The starting design was a 63-residue minibinder, two helices joined by a loop, modelled against 6-carboxy-5,6,7,8-tetrahydropterin synthase from Macrococcus.

Target sequence: MTKFTDITAPQNFKIYDSCPLLKLKFEFNAHCRIFFTVDKYKDLSHHHYAFYLTVSSPINHMGLGVDFFEVEKIYTTYLAPKLNDQLLNHTLPEMNMTAENIAYWLWQQFEQYLPSDVDIETLELFEAPTHSVILNRQIMNE

Starting binder: MELTEEEERVFAEKDEYFERFKEAGFTEPPPEEYRRFLEKNREIYLAAKKKLRRARRAARAAR

Predicted structure:
Amino acid sequence: MTKFTDITAPQNFKIYDSCPLLKLKFEFNAHCRIFFTVDKYKDLSHHHYAFYLTVSSPINHMGLGVDFFEVEKIYTTYLAPKLNDQLLNHTLPEMNMTAENIAYWLWQQFEQYLPSDVDIETLELFEAPTHSVILNRQIMNE
Amino acid sequence: MELTEEEERVFAEKDEYFERFKEAGFTEPPPEEYRRFLEKNREIYLAAKKKLRRARRAARAAR
């Protein structure tokens, strides 16, 4: 077992003032109907999604930014119940269940739940391993 | 750039909701009152965030 001996608190907990980028990955499986026209659609069952959330967070006097655990709890408590094993057409707003619209919804959900000093920089949603939709603040008009 | 009184109130109230959710361990959905608060104040909140981002960037550029 590793013994943590001969360690004292540093005199300087923080060594820079800029806001680093912090990146988190989330995954979910869901069902949805996607429309190409009013009368043409496809149904996806047990479809796998992955997304990356990148945030800018100020560092406090201890050298700490936003707590990754808190961001993960926001996801599992407020977002995941609408996503995991859900029919998205029933749980998400009235919209086409495209990767573009789902990414927009994810961005807005995190924006409302994250603390006010944390800024979302990008959100990248993969609806397949080979391609993604990327949102940033310029695209979101924020 | 300075926040208006309204922007300051909206920021403070949102942070108060966040601290309440954090103290609860993020164990339940946000109450309906919070959702109405955000819906009513979304533009003010985003405007305030933009001002604070500009202020941070201006401060860094001045170094």
């Amino acid at each position: 077992m590793t013994k943590f001996t001969d360690i004292t608190a540093p005199q300087n907990f923080k060594i820079y003032d800029s806001c680093p980028l912090l990146k988190l990955k989330f995954e979910f499986n869901a069902h949805c109907r996607i429309f190409f026209t009013v009368d043409k659609y496809k149904d996806l069952s047990h479809h796998h999604y992955a997304f990356y959330l990148t945030v800018s967070s100020p560092i406090n006097h201890m050298g700490l930014g936003v707590d990754f655990f808190e961001v993960e709890k926001i996801y599992t408590t407020y977002l995941a119940p609408k996503l995991n094993d859900q029919l998205l057409n029933h749980t998400l707003p009235e919209m086409n269940m495209t990767a573009e619209n789902i990414a927009y919804w994810l961005w807005q959900q995190f924006e409302q739940y994250l603390p006010s000093d944390v800024d979302i920089e990008t959100l990248e949603l993969f609806e397949a391993p080979t391609h993604s939709v990327i949102l940033n603040r310029q695209i979101m008009n924020e | 750039m300075e926040l208006t009184e309204e922007e300051e109130r909206v920021f403070a109230e949102k942070d108060e909701y966040f601290e309440r959710f954090k103290e609860a361990g993020f164990t339940e959905p946000p109450p309906e009152e919070y959702r109405r608060f955000l819906e009513k104040n979304r533009e003010i909140y985003l405007a305030a965030k933009k001002k604070l981002r500009r202020a941070r960037r201006a401060a860094r550029a001045a170094r």

The binder's first helix ran along target Q112 to S116 and reached target E70 through K22. In the binder's loop, F26 rested against the target helix carrying E70, K73, I74 and Y78. The second helix came back past target Y113 and presented K49, R53 and R56 to an acidic patch around target D119. Nothing was measured in a lab; every structure and outcome here was a computed prediction. Each variant was built on, and compared with, the best design so far, called the reference.

F11L and K14R, applied to the starting binder, yielded a looser predicted binder. L11 only grazed target S116, where the phenylalanine had packed. R14 hydrogen-bonded to the backbone of target Y113 and L114, whereas lysine had bonded to Q112 and L114. Losing the ring may have been the cost, but the edits were not separated.

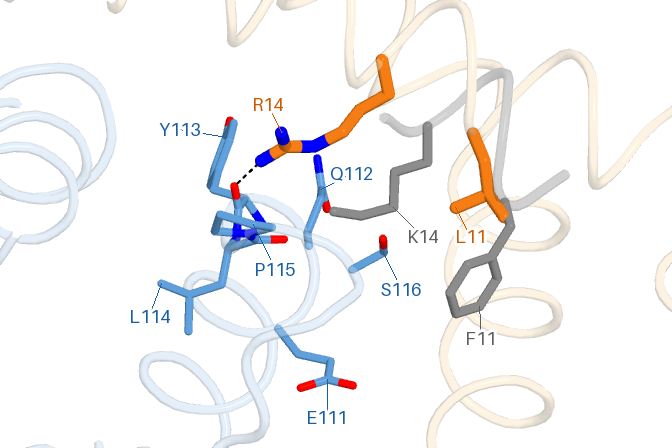
K14R and F11L beside target E111 to S116, with old side chains gray, new ones orange and target residues blue. Dashes in these pictures mark polar contacts in a single prediction; the discussion ignores those that don't recur across predictions.

Grafting F11Y and K50E onto the reference loosened its predicted grip. Y11 still lay against target S116, and position 50 made little contact either way. Elsewhere, binder R42 gained a salt bridge to target E111 while K49 lost its own. An added negative charge near an acidic surface was a plausible culprit.

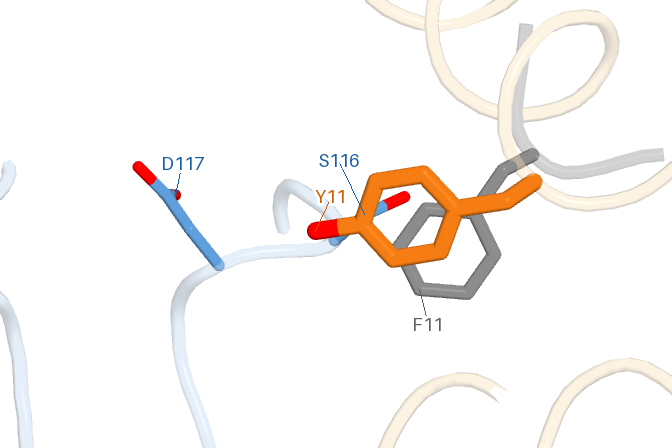
F11Y beside target S116 and D117.

The next edits were L46V and K49F, and the computed hold on the target was far looser. L46 had packed against target E111, and K49 had formed salt bridges with target E111 and D119. The variant could not be placed reliably, so blaming the lost charge pairing is only an inference.

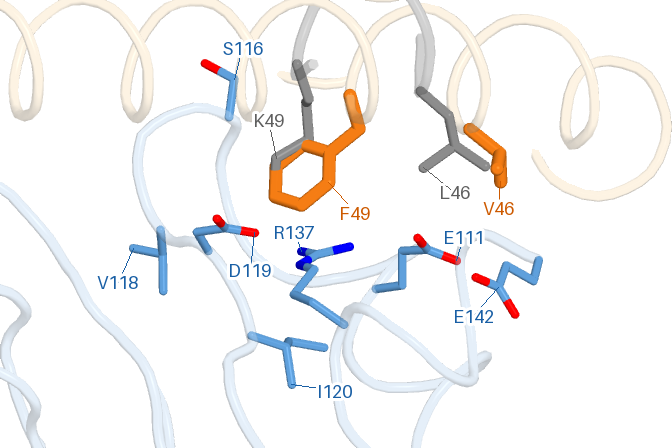
K49F and L46V near target E111, V118 and D119.

Benchmarked against the reference, the F18V and K22Q variant ranked lower for predicted binding. V18 gave up the ring's packing on target P115, and Q22 could not keep the salt bridge to target E70. The binder shifted, bringing its F21 against target E70 and K73, which suggested that the first helix had lost an anchor.

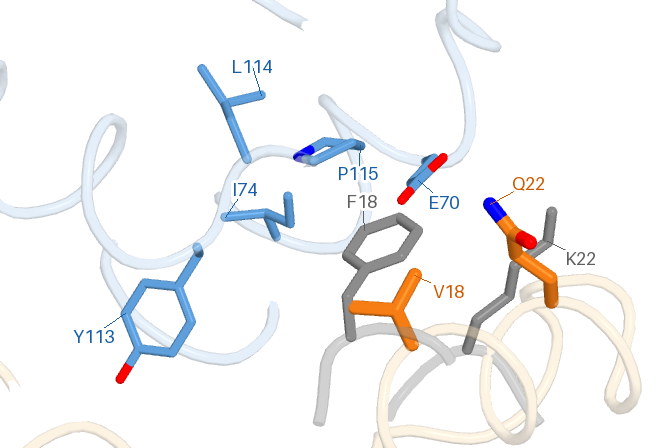
F18V and K22Q near target E70, I74 and P115.

In the modelled complex, E28L with R53E was a strongly affinity-reducing change. E28 had bonded to target Y78 through its backbone, while R53 had paired with target D119. No dependable pose emerged, though a glutamate at 53 would be expected to repel that aspartate.

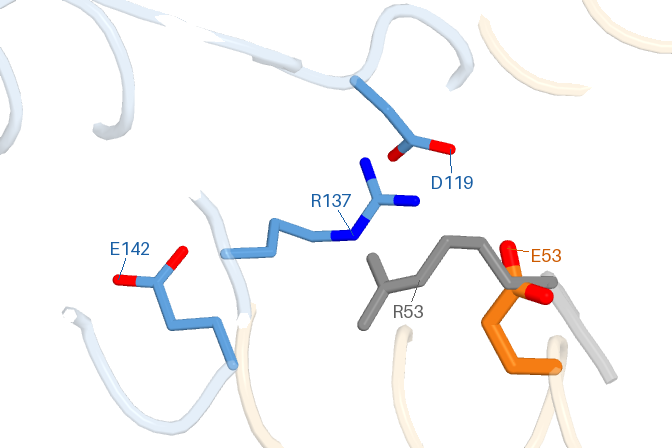
R53E, laid onto the earlier design's pose, near target D119, R137 and E142.

As for R42Y with K49H, that variant was predicted to bind more loosely. Y42 hydrogen-bonded to target Q108 and H49 to target S116 and D119, but the original side chains' salt bridges to target E111, D119 and E142 were gone. Largely neutral contacts apparently did not make up for charged ones here.

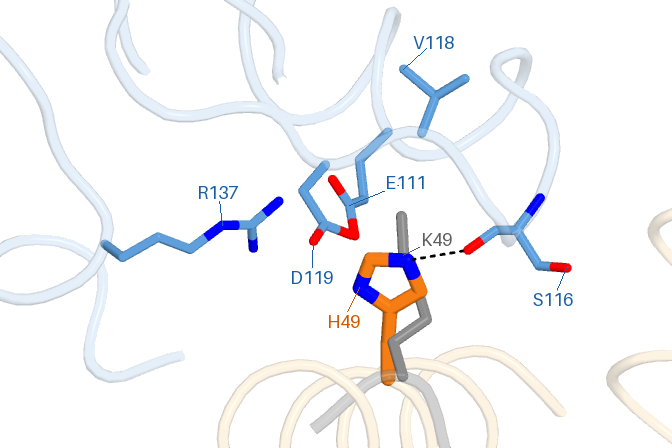
K49H near target E111, S116 and D119.

R42D, applied alone, yielded a looser binder in the prediction. The aspartate lost the salt bridge to target E142 and merely brushed target Q112, and binder R53 also let go of the target's E142 backbone. This fit a preference for positive charge at position 42.

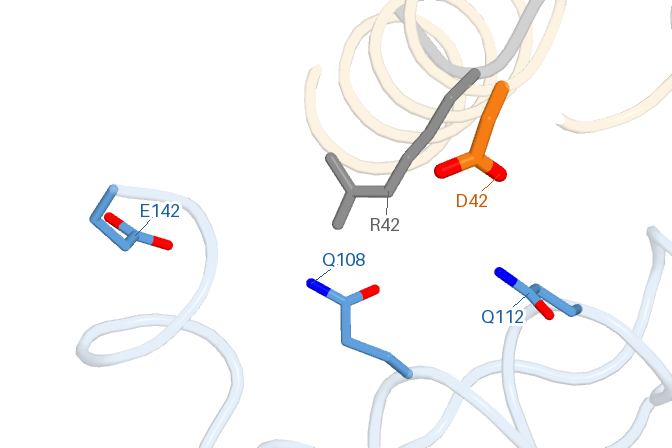
R42D near target Q108, Q112 and E142.

Putting K22A into the reference loosened its modelled grip. Alanine could supply neither the lysine's packing nor its salt bridge with target E70. The variant's placement was uncertain, but this single edit showed that the lysine mattered to the prediction.

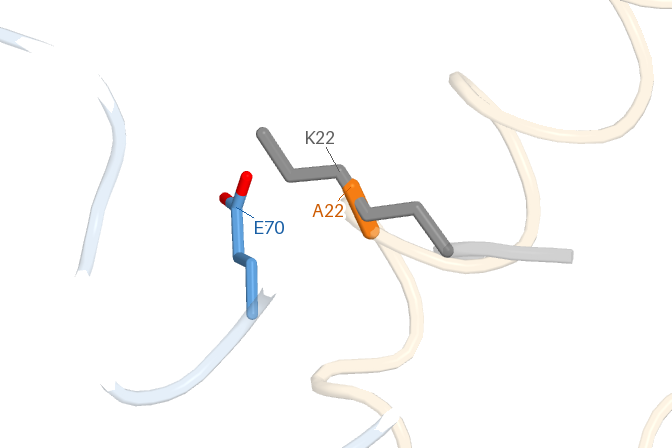
K22A beside target E70.

With P31A and R35Q, the predicted hold on the target became far tighter. Neither old residue had kept a consistent contact. Now the backbone of A31 hydrogen-bonded to target Y78 and Q35 packed against that same tyrosine, while binder F18 gained packing on target E70 and I74. Replacing proline frees a backbone NH, and glutamine is shorter than arginine and uncharged, so either edit could have helped the helix settle. Both were carried forward.

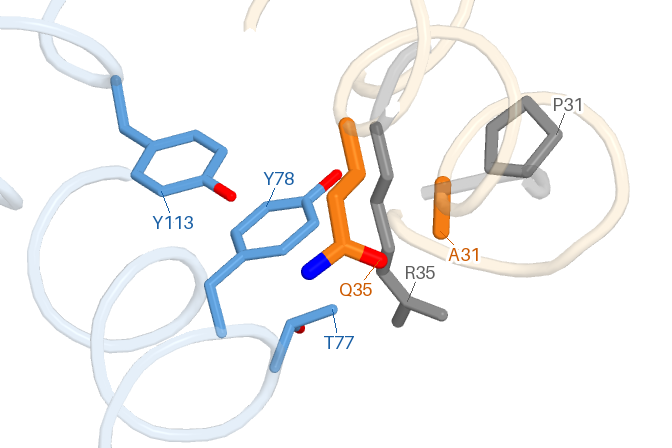
R35Q and P31A near target T77, Y78 and Y113, with the old binder laid onto the new pose.

Against this new reference, the F18Y variant ranked higher for computed binding. The ring stayed on target P115, and a hydrogen bond to target E70 replaced its packing on E70 and I74. Tyrosine probably suited a spot with a nonpolar proline on one side and a carboxylate on the other. The edit was kept.

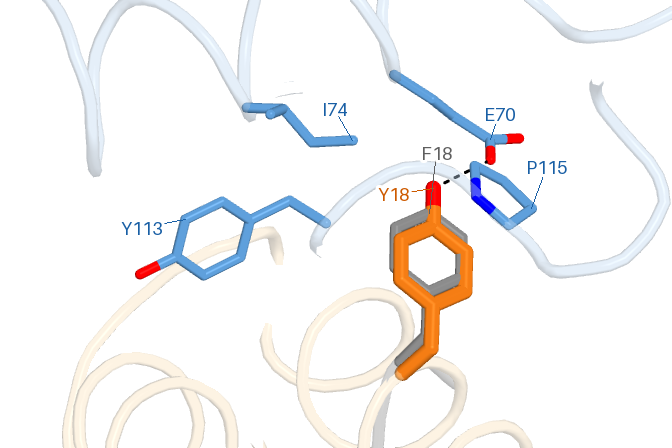
F18Y among target E70, I74, Y113 and P115.

K14R with Y34L was an affinity-enhancing change in the modelled complex. Lysine had by now been bonding only to the backbone of target L114, whereas arginine's broad guanidinium reached the backbone of Q112, Y113 and L114. L34 still packed on target Y113 but gave up the tyrosine's hydrogen bond and its contact with target Y78. Since K14R had earlier been part of a losing pair, its value may have depended on its surroundings. Both edits joined the reference.

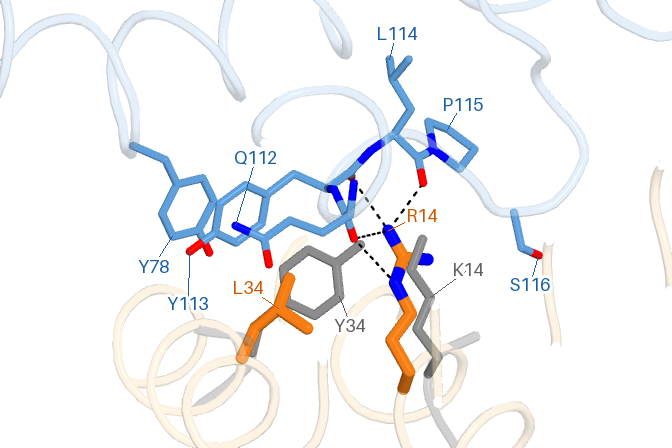
K14R and Y34L near target Y78 and Q112 to S116.

Turning to R14I with Q35I, the variant was predicted to bind far more loosely. No trustworthy pose was available to inspect. An isoleucine side chain cannot donate the hydrogen bonds R14 had made, a likely cost, though disturbing Q35's fit on target Y78 may also have counted.

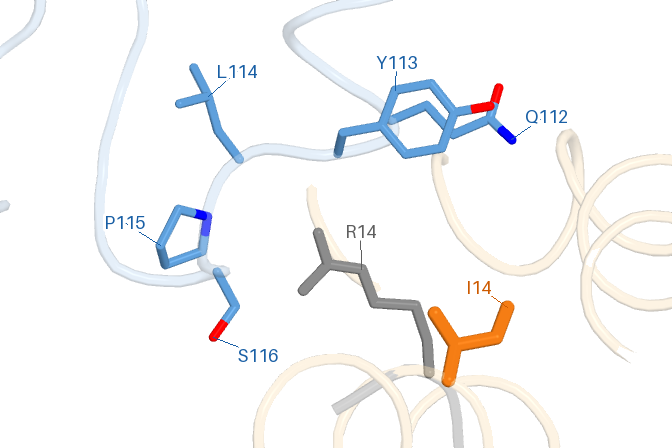
R14I beside target Q112 to S116.

F11H and L38T together yielded a looser predicted binder. H11 kept its packing on target S116 and added a hydrogen bond, and T38 touched target Q112 and Y113 as leucine had. The contacts did not explain the decline.

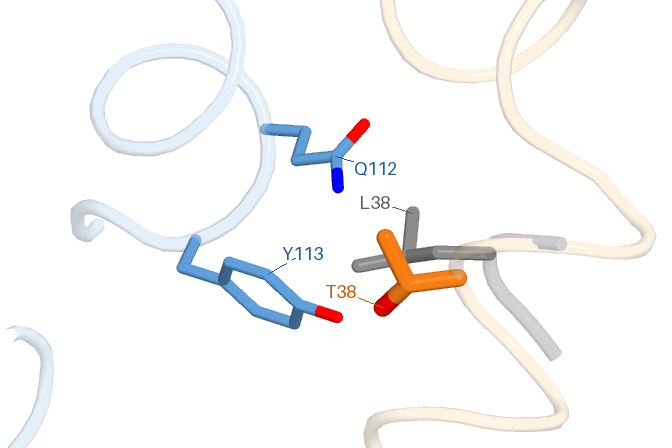
L38T beside target Q112 and Y113.

Grafting Y18F and L34Y onto the reference greatly loosened its computed grip. F18 lost the hydrogen bond to target E70. Y34 regained contact with target Y78, but binder R14 and L38 both lost interactions with target Q112. Because R14 was still present, arginine alone seemed insufficient to sustain the earlier gains.

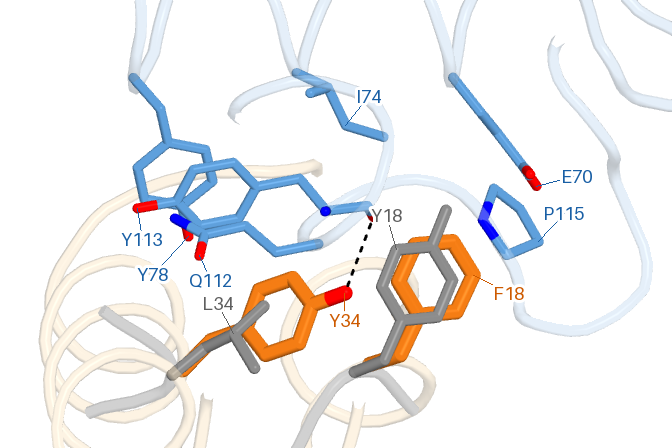
Y18F and L34Y near target E70, Y78, Y113 and P115.

The edits D15N and R53L came next, and the predicted hold was tighter. N15 hydrogen-bonded to target S116 just as aspartate had. L53 kept packing on target D119, shedding salt bridges to target E111 and E142 but also a close approach to the positive target R137. Binder R54 then engaged target E142. Relief of that repulsion may have helped, as may removing the negative charge at 15. Both edits were carried forward.

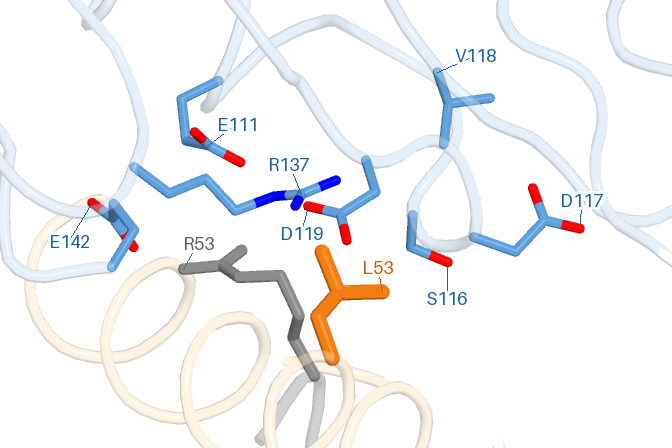
R53L near target E111, D119, R137 and E142.

Compared with that reference, the R14Y and N15D variant ranked lower for predicted binding. Both positions kept their hydrogen-bond partners, so their own contacts offered little explanation. Farther away, binder L34 came off target Y113 and binder K49 lost its salt bridge to target E111. The pair also made the binder less positive, which may have been unfavorable.

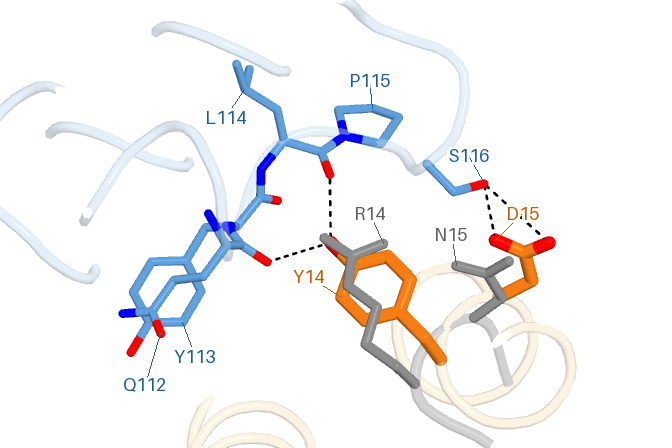
R14Y and N15D beside target Q112 to S116.

N15H with K49Q was computed to be a strongly affinity-reducing change. N15 had bonded to target S116, and K49 had held target E111 by both backbone and side chain. The new pose was too uncertain to read, but glutamine could not have preserved the salt bridge.

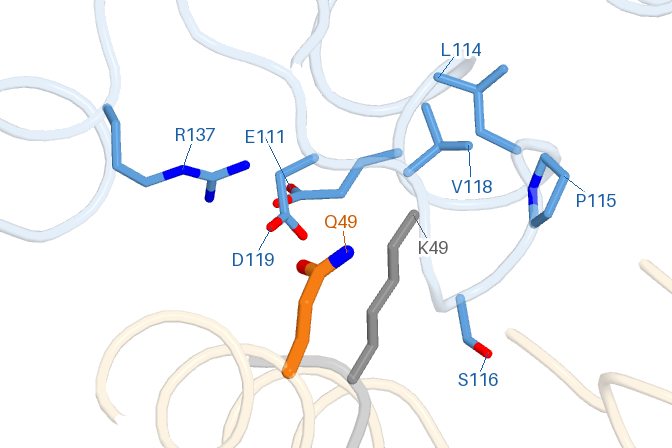
K49Q near target E111, S116 and D119.

As for F11Y with L38A, the variant was predicted to bind about as well as the reference. Y11 added a hydrogen bond to target S116, and A38 still touched target Q112 and Y113, with its backbone now bonding to Q112. Binder Y45 and L46 lost packing on target Q112, so gains and losses may have cancelled. The edits were not kept.

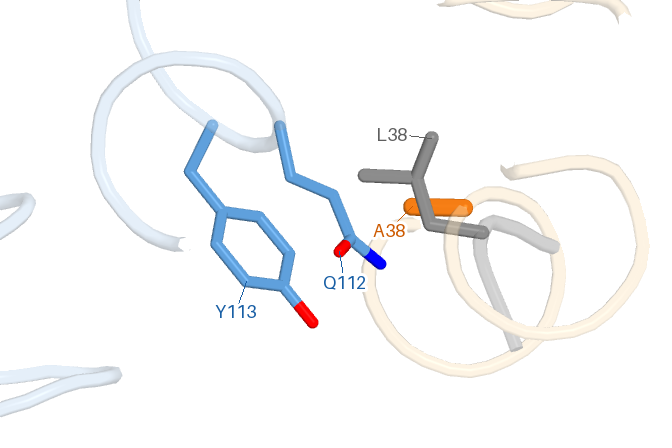
L38A beside target Q112 and Y113.

The best design overall carried K14R, D15N, F18Y, P31A, Y34L, R35Q and R53L. It ranked far above the start for predicted binding, and its interface was modelled with confidence.

Final binder: MELTEEEERVFAERNEYYERFKEAGFTEPPAEELQRFLEKNREIYLAAKKKLLRARRAARAAR

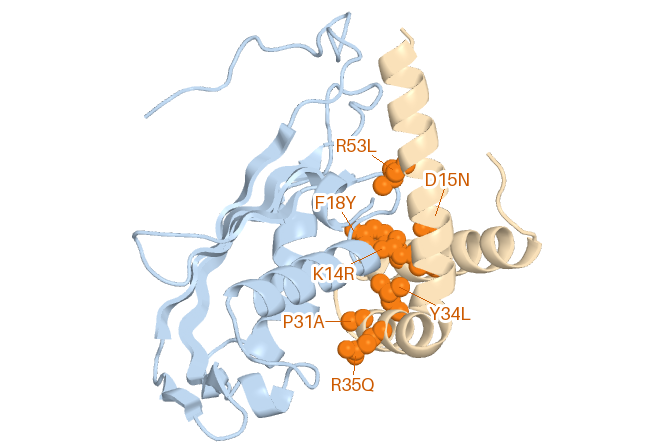
The whole final complex, with the target pale blue, the binder pale orange and side chains that differ from the start as orange spheres.

On the binder's first helix, the predictions favored tyrosine at 18, spanning target P115 and E70, and lysine at 22, pairing with E70. Single edits supported both. The evidence at 11, 14 and 15 came from pairs and pointed to phenylalanine or tyrosine at 11 and asparagine at 15 against target S116, with arginine at 14 donating to the backbone of target Q112 to L114. Binder F26 packed against the target's E70 helix in both the starting and final designs but was never edited.

On the second helix, the predictions favored uncharged side chains facing target Y78 and Y113, namely A31, L34 and Q35. Farther along, they favored positive charge toward the target's acidic patch, especially R42 and K49, with leucine accepted at 53 near target R137. Every variant that replaced K49 fared worse, although each carried another edit too. The changes they argued against were acidic residues at binder positions 42, 50 or 53, removing the charge at 22 or 49, and aliphatic side chains at 11, 14 or 18.